# Designing a minibinder for a Thermaceae thioredoxin domain-containing protein

The target is a thioredoxin domain-containing protein from Thermaceae, and the sequence here may be just one domain of it.

Target sequence: MGRRSVGVVLAVLSLAATWAAKPGEKAPDFRLADAGGTPYTLASFKGKPVVITFWASWCTVCKAEFPKLHRLAQEYRVPFVVISREPRDTTQVVLSYMKAYPAFLPLVAAPGGDIPAAVADRFKVLGQPWTFVLDGEGRIVNLYAGRVEVEAIRDDLALAGYRGATP

The binder is a 76-residue miniprotein.

Starting design: RMLVNLDRFIDSIARQVADVKRREGAGEIDVRRTDEEARIIATIPKFVFTYNFDQEGDRWFLPGIRFSLNRANQRR

This is the structural model for those sequences.
């Protein structure tokens, strides 16, 4: 048995399983703010599901995925949070970008709070987009590295305790 | 977008699932493949991994991975 076979196995399953926060775990906490300066922590979402997507302003895959996620955000009464993992994405850059997606909740640096890129590091994201679905207790239901599956996110929201969509 | 050798990827996942099955008593792999798409669902006691592949020309790409709990096993 060659070392090549062991290395490929580790890269495929171990990389997917070991380098991100895992389903079933409590998500790391944070303190960020919305465009108006309102502070948000993980506790701000207690009692209902939340979808959190880590992104970057230069990310082509993020640009392709945002319309799909935004349609879900318009359909469901749960927060669809977006957090840039790019240290050079200023608050102005983020908020200007997110004008195209008014149903999203962009979170940015808060006075005395976290830097958005450091929050992404805390979640151990290794790329963008990286999407987490949390339940009302802040536990990770599922996660998506790269392209999302819209119908699977609908199922995740049901598993997270959302009992129905509203137009 | 990650370019992959699909056959080697399938073999790698299958061997990892077989190893988990020997150690933990359970493991399944489901592979579905057409001329243009492929899907692997690897189910181990705690987790389910879903890989969706797209083909462009003679090349295969892995645009994303879904990582979830194995809900059927969590109810025991």

The site includes the target's largely hydrophobic N-terminal stretch, the loop at K22 to G24, and the strand from V141 to A145, followed by a loop carrying R147 and E149. The binder's fourth strand pairs with that target strand through backbone hydrogen bonds.

All structures and binding effects here are predicted by computation, not measured in a laboratory. Each trial mutates the best design so far, called the template. Residues belong to the binder unless marked as the target's.

## Trial 1

Problem: Explain what Y to A at position 51, with P to A at position 63, does to binding.

Solution: Predicted binding is about unchanged, so the template stays. Y51, in the third strand, only grazes target V12 and L13, and alanine makes no steady contact. In the fourth strand, A63 loses proline's packing on target R147 but keeps the backbone hydrogen bond to it. Neither original side chain seems essential here.

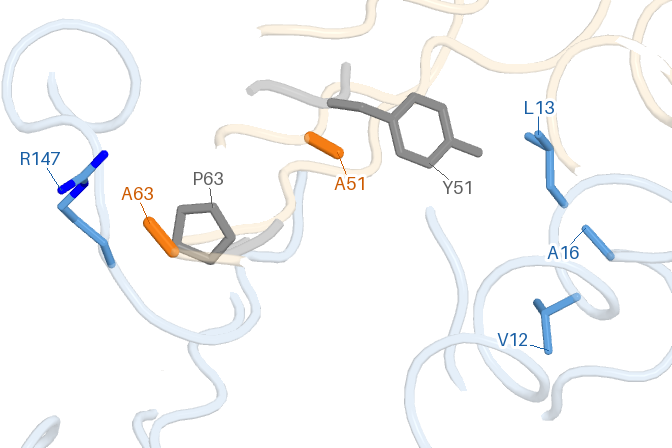
P63A and Y51A near target V12, L13 and R147, with old side chains gray, new ones orange and target residues blue. Here and below, any dashes link polar atoms that lie close in one sampled model; the text goes by what most predictions agree on, which may be fewer bonds.

## Trial 2

Problem: Consider F to M at position 47, F to L at 49, G to N at 64 and L to M at 69. Do they raise, lower or preserve binding?

Solution: They lower predicted binding greatly. In the third strand, L49 loses phenylalanine's packing on target L13 and A16, while M69 in the fourth loses target P23. M47 adds contact with target A16, and N64 with target G146 and R147, but R39 and N52 let go of target E149. Lost hydrophobic and polar contacts may both contribute.

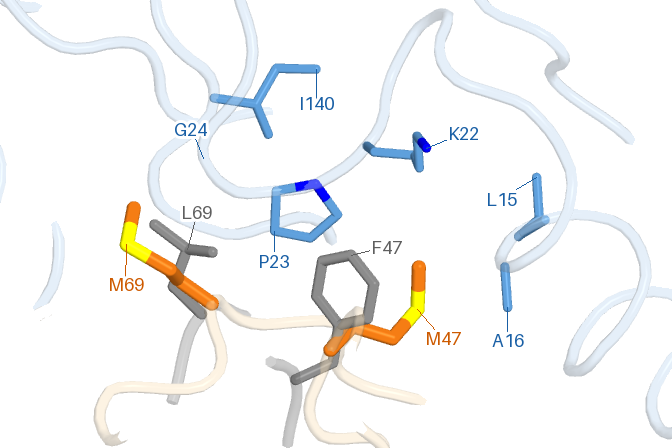
L69M and F47M beside target A16, K22, P23 and G24.

## Trial 3

Problem: Claim: the variant with E to A at position 37 and F to Y at 47 binds better than the template. Agree or disagree?

Solution: Agree, it is predicted to bind better, and it becomes the template. Y47 keeps an aromatic ring against target K22 and also reaches target A16. Position 37, in the second strand, has no steady target contact either way. The extra packing may help, although M47 also reached target A16, and the gain belongs to the pair.

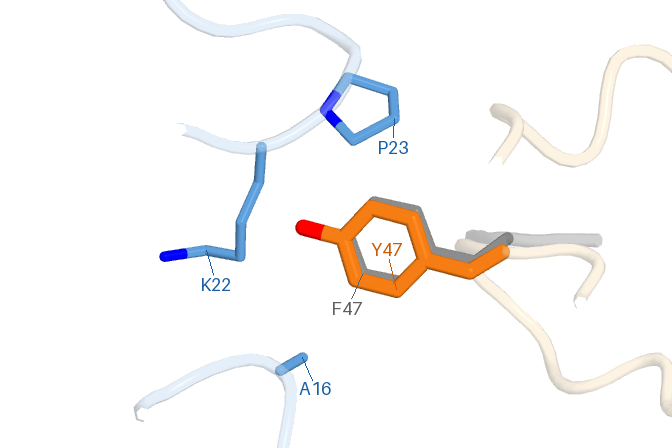
F47Y with target A16, K22 and P23.

## Trial 4

Problem: Is the variant with R to Y at position 66 and S to A at 68 expected to keep, gain or lose binding?

Solution: It is likely to lose a great deal. In the template's fourth strand, R66 packs on target Y144 and A152 and forms a salt bridge with target D156, while S68 hydrogen-bonds to target N142. The mutations remove a positive charge and a small hydroxyl group. The variant cannot be placed reliably on the target, so its contacts are unknown.

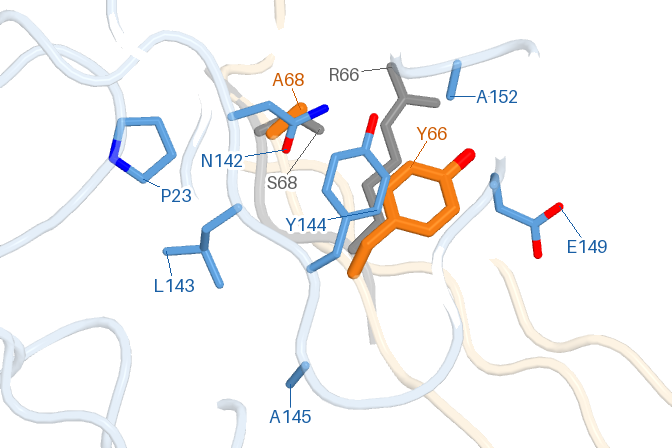
R66Y and S68A near target N142, Y144 and A152.

## Trial 5

Problem: Is the version with R to E at position 8, S to E at 12, P to N at 63 and F to L at 67 a better binder than the template?

Solution: Yes, it is the better binder in prediction, and all four mutations carry forward. In the first helix, E8 has no steady target contact and E12 just brushes target L13. N63 keeps proline's contacts with target R147. L67 retains packing on target P23 and L143 and the backbone bond to the latter, but gives up target W19 and K22. R66 also loses its salt bridge to target D156. These contacts do not explain the gain.

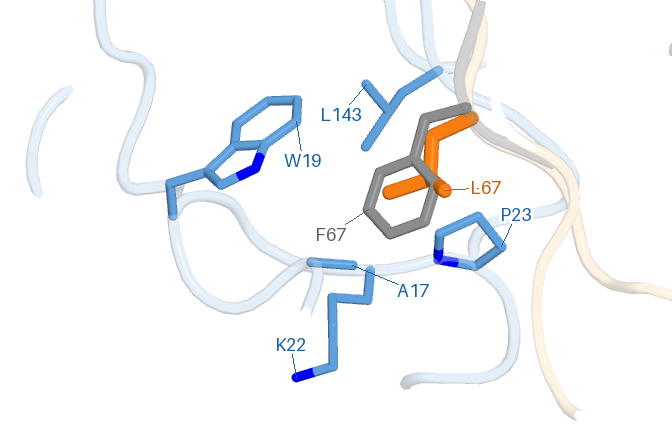
F67L among target W19, K22, P23 and L143.

## Trial 6

Problem: Explain what I to M at position 44, with G to A at 64, does to binding.

Solution: The pair impairs predicted binding. I44, in the second strand, packs on target L15, a contact methionine loses. A64 packs on target R147, which glycine hardly touches, while R66 loses target A152. Since N64 also came with a decline, the paired strand may prefer glycine here, though neither substitution is tested alone.

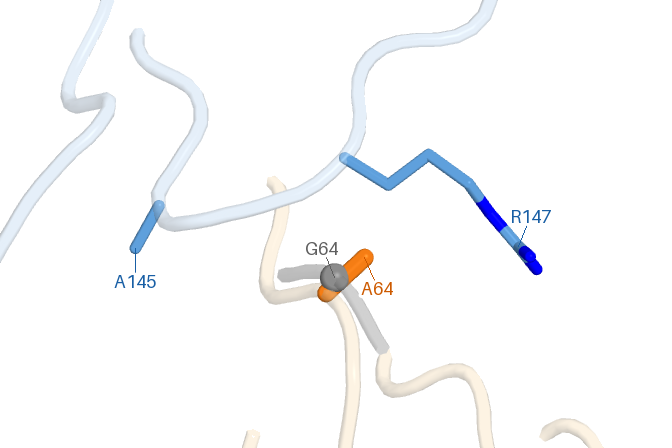
G64A next to target A145 and R147.

## Trial 7

Problem: Consider Q to M at position 16 and R to K at 71. Do they raise, lower or preserve binding?

Solution: They lower predicted binding. Q16, in the first helix, hydrogen-bonds to the backbone of target L13 and L15; methionine has no amide and only packs on target V12 and L15. In the second helix, K71 keeps arginine's packing on target L159 but loses its hydrogen bond to the backbone of target V141. Exposed backbone needs polar partners, which may explain the decline.

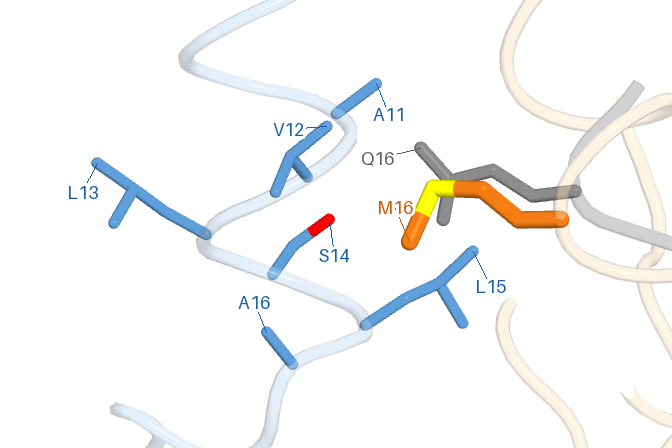
Q16M alongside target V12, L13 and L15.

## Trial 8

Problem: Claim: the variant with R to G at position 1 and N to M at 63 binds better than the template. Agree or disagree?

Solution: Agree, its computed binding is better, making it the new template. The terminal R1 only skims target V61, and glycine has no steady contact. M63 keeps both the backbone bond and the packing with target R147. Flexible methionine may fit well along that arginine's hydrocarbon stem, but the contacts do not reveal which mutation helps.

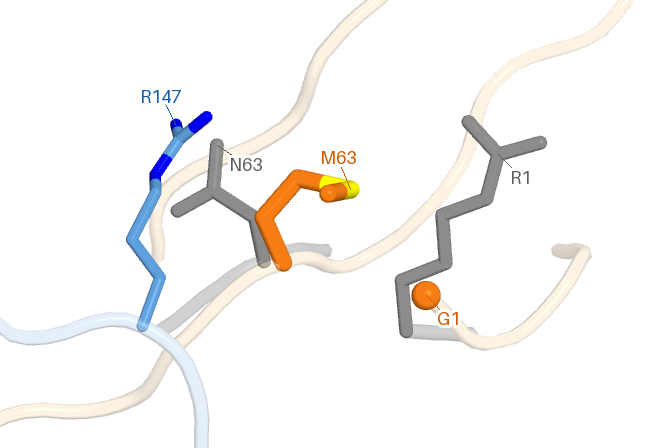
N63M and R1G, shown with target R147.

## Trial 9

Problem: Is the variant with E to N at position 24 and R to L at 66 expected to keep, gain or lose binding?

Solution: It is likely to lose much of its binding. Position 24, in the first helix, has no steady target contact before or after. R66 in this template forms a salt bridge with target E149 and packs on target Y144 and A152. Leucine packs on target N142 and Y144 but offers no charge. As with Y66, losing arginine's long, positive side chain is a plausible cause.

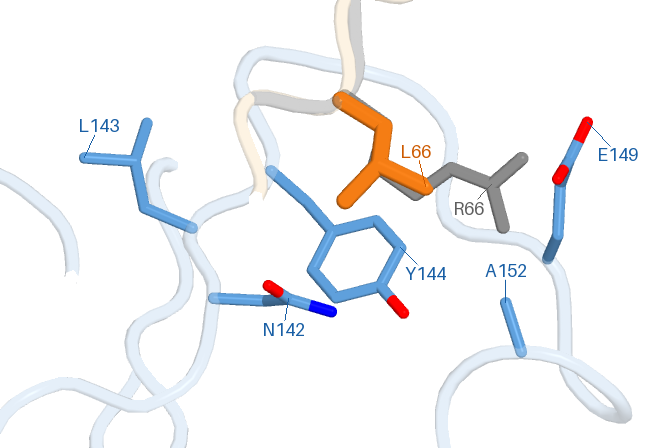
R66L near target N142, Y144, E149 and A152.

## Trial 10

Problem: Is the version with M to Y at position 63 and S to T at 68 a better binder than the template?

Solution: No, it is predicted to be a far poorer one. Y63 keeps methionine's contacts with target R147. T68 packs on target N142 and hydrogen-bonds to the backbone of target V141, where serine makes only light contact. Elsewhere, Q16 loses its bond to the backbone of target L13. Extra bulk may disturb the fit, but the local contacts hardly account for so large a drop.

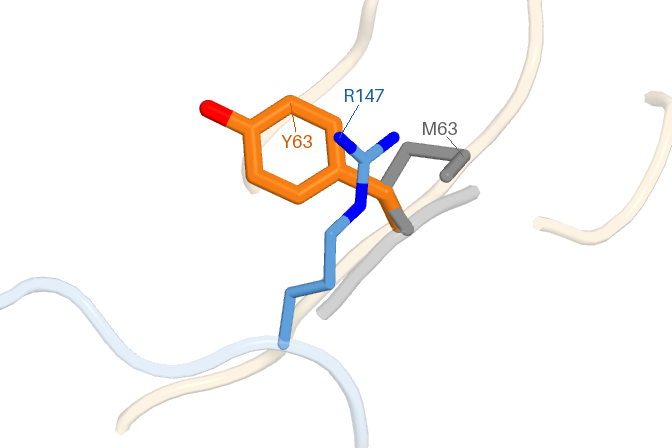
M63Y against target R147.

## Trial 11

Problem: Explain what F to P at position 49, with N to E at 52, does to binding.

Solution: Binding is predicted to weaken. F49 packs on target L13 and W19, whereas proline, which is poorly suited to strands, only grazes target S14. Along the same strand, N52 hydrogen-bonds to target E149, and glutamate replaces that bond with neighboring negative charges. Q16 again loses its bond to target L13. Either mutation could be costly.

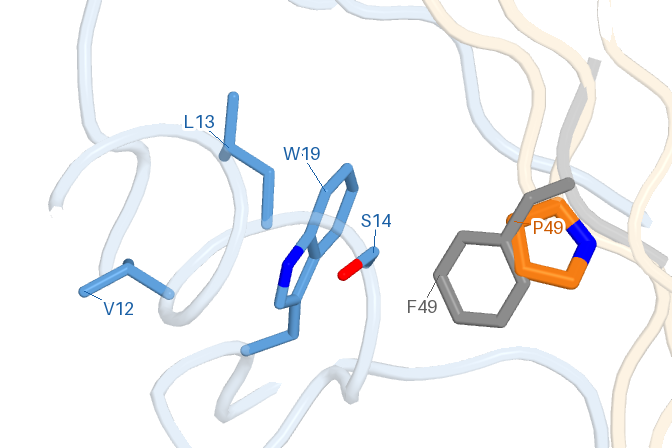
F49P near target L13, S14 and W19.

## Trial 12

Problem: Consider Q to L at position 16, M to Y at 63, I to M at 65 and R to V at 71. Do they raise, lower or preserve binding?

Solution: They lower predicted binding sharply. L16, like M16, cannot bond to the backbone of target L13, and V71 loses target L159. M65, in the fourth strand, keeps its backbone bond to target A145 but packs there instead of on target W19, which L67 also loses. Y63 preserves the contacts with target R147. Several losses coincide, so none can be singled out.

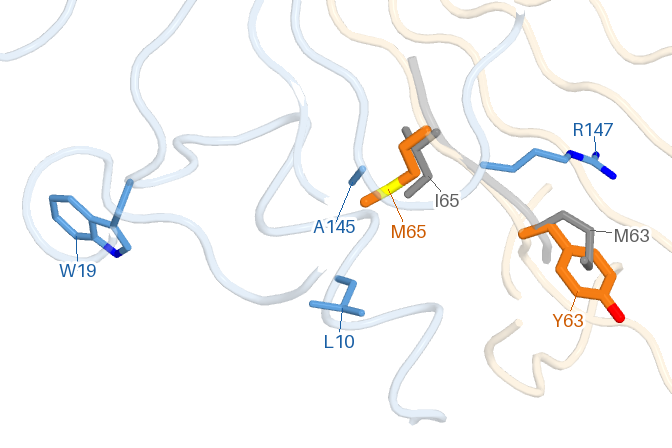
I65M and M63Y with target W19, A145 and R147.

## Trial 13

Problem: Claim: the variant with T to R at position 50 and S to H at 68 binds better than the template. Agree or disagree?

Solution: Disagree; it is predicted to bind worse. H68 packs on target N142. In the third strand, R50 forms a salt bridge with target E149, which threonine scarcely reaches. However, R39 and R66 lose their own bridges to that glutamate, and R66 turns to target D156. The new arginine may simply displace existing partners.

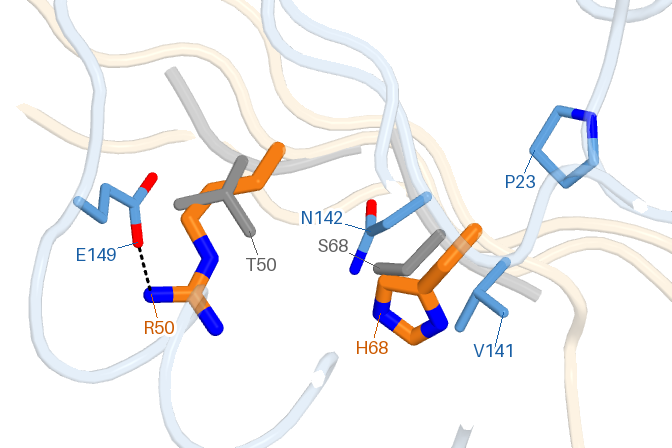
S68H and T50R beside target N142 and E149.

## Trial 14

Problem: Is the variant with R to L at position 66 and S to N at 68 expected to keep, gain or lose binding?

Solution: A large loss is likely. L66 again gives up the salt bridge to target E149 and the packing on target A152. N68 packs on target N142, while I65 loses target W19. L66 accompanies a steep decline with different partner mutations, strengthening the inference that arginine matters here.

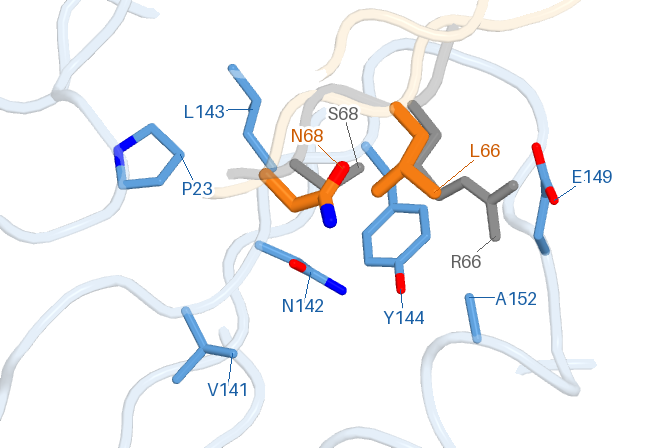
R66L and S68N near target N142, Y144, E149 and A152.

## Trial 15

Problem: Is the version with Y to Q at position 51 and R to K at 71 a better binder than the template?

Solution: No, its modelled binding is poorer. Y51 now packs on target A11 and R71 on target L159, and neither replacement holds a steady contact. The binder also shifts on the target. Because A51 was tolerated earlier and K71 has already accompanied a decline, lysine is the stronger suspect, though the template has changed since.

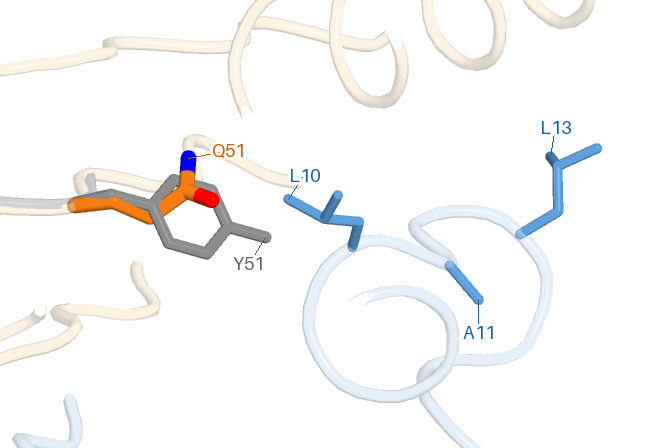
Y51Q beside target L10, A11 and L13.

## Trial 16

Problem: Explain what F to I at position 49, with D to Y at 54, does to binding.

Solution: The pair impairs computed binding. I49 packs on target L15 in place of target L13 and W19, suggesting, as L49 and P49 did, that smaller side chains cannot replace the ring. Also in the third strand, Y54 loses aspartate's salt bridge with target R147. Elsewhere, I65 loses target W19 and R66 its bridge to target E149.

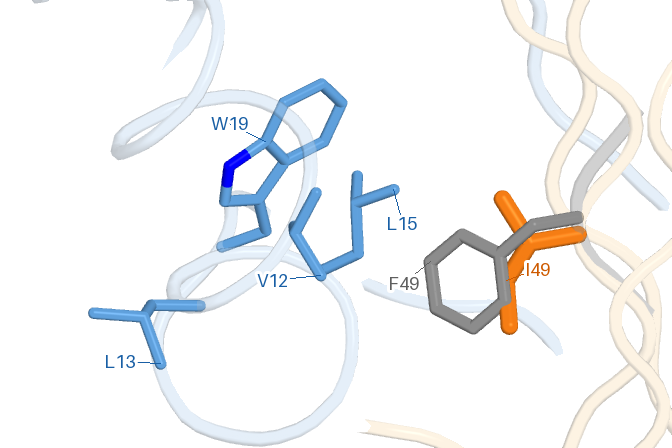
F49I among target L13, L15 and W19.

## What this target wants from a binder

The best design is the template from trial 8. It carries the mutations from trials 3, 5 and 8, with methionine superseding asparagine at position 63. It is predicted to bind far better than the starting design, with a confidently modelled interface.

Final design: GMLVNLDEFIDEIARQVADVKRREGAGEIDVRRTDEAARIIATIPKYVFTYNFDQEGDRWFLMGIRLSLNRANQRR

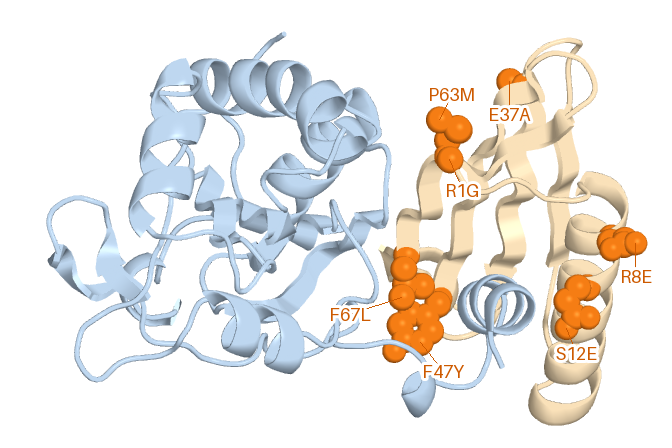
The whole final complex, with the target pale blue, the binder pale orange and side chains that differ from the start as orange spheres.

Mutations always come in groups here, so preferences at single positions are inferences. The predictions favor a strand whose backbone pairs with target R147, A145 and L143 through positions 63, 65 and 67. Hydrophobic side chains surround this pairing: M63 on target R147, I65 and L67 on target W19, and L67 and L69 on target P23. Aromatic rings suit position 49, against target L13 and W19, and position 47, against target K22.

The predictions also favor complementary polar groups: R66, R39 and N52 around target E149, D54 opposite target R147, and Q16 at the backbone of target L13. Arginine is preferred at 71, beside target L159.

They disfavor replacing R66 or F49 above all. They also caution against tyrosine at 63, departing from the small G64 and S68, placing a negative charge near target E149, and adding another arginine to compete for it.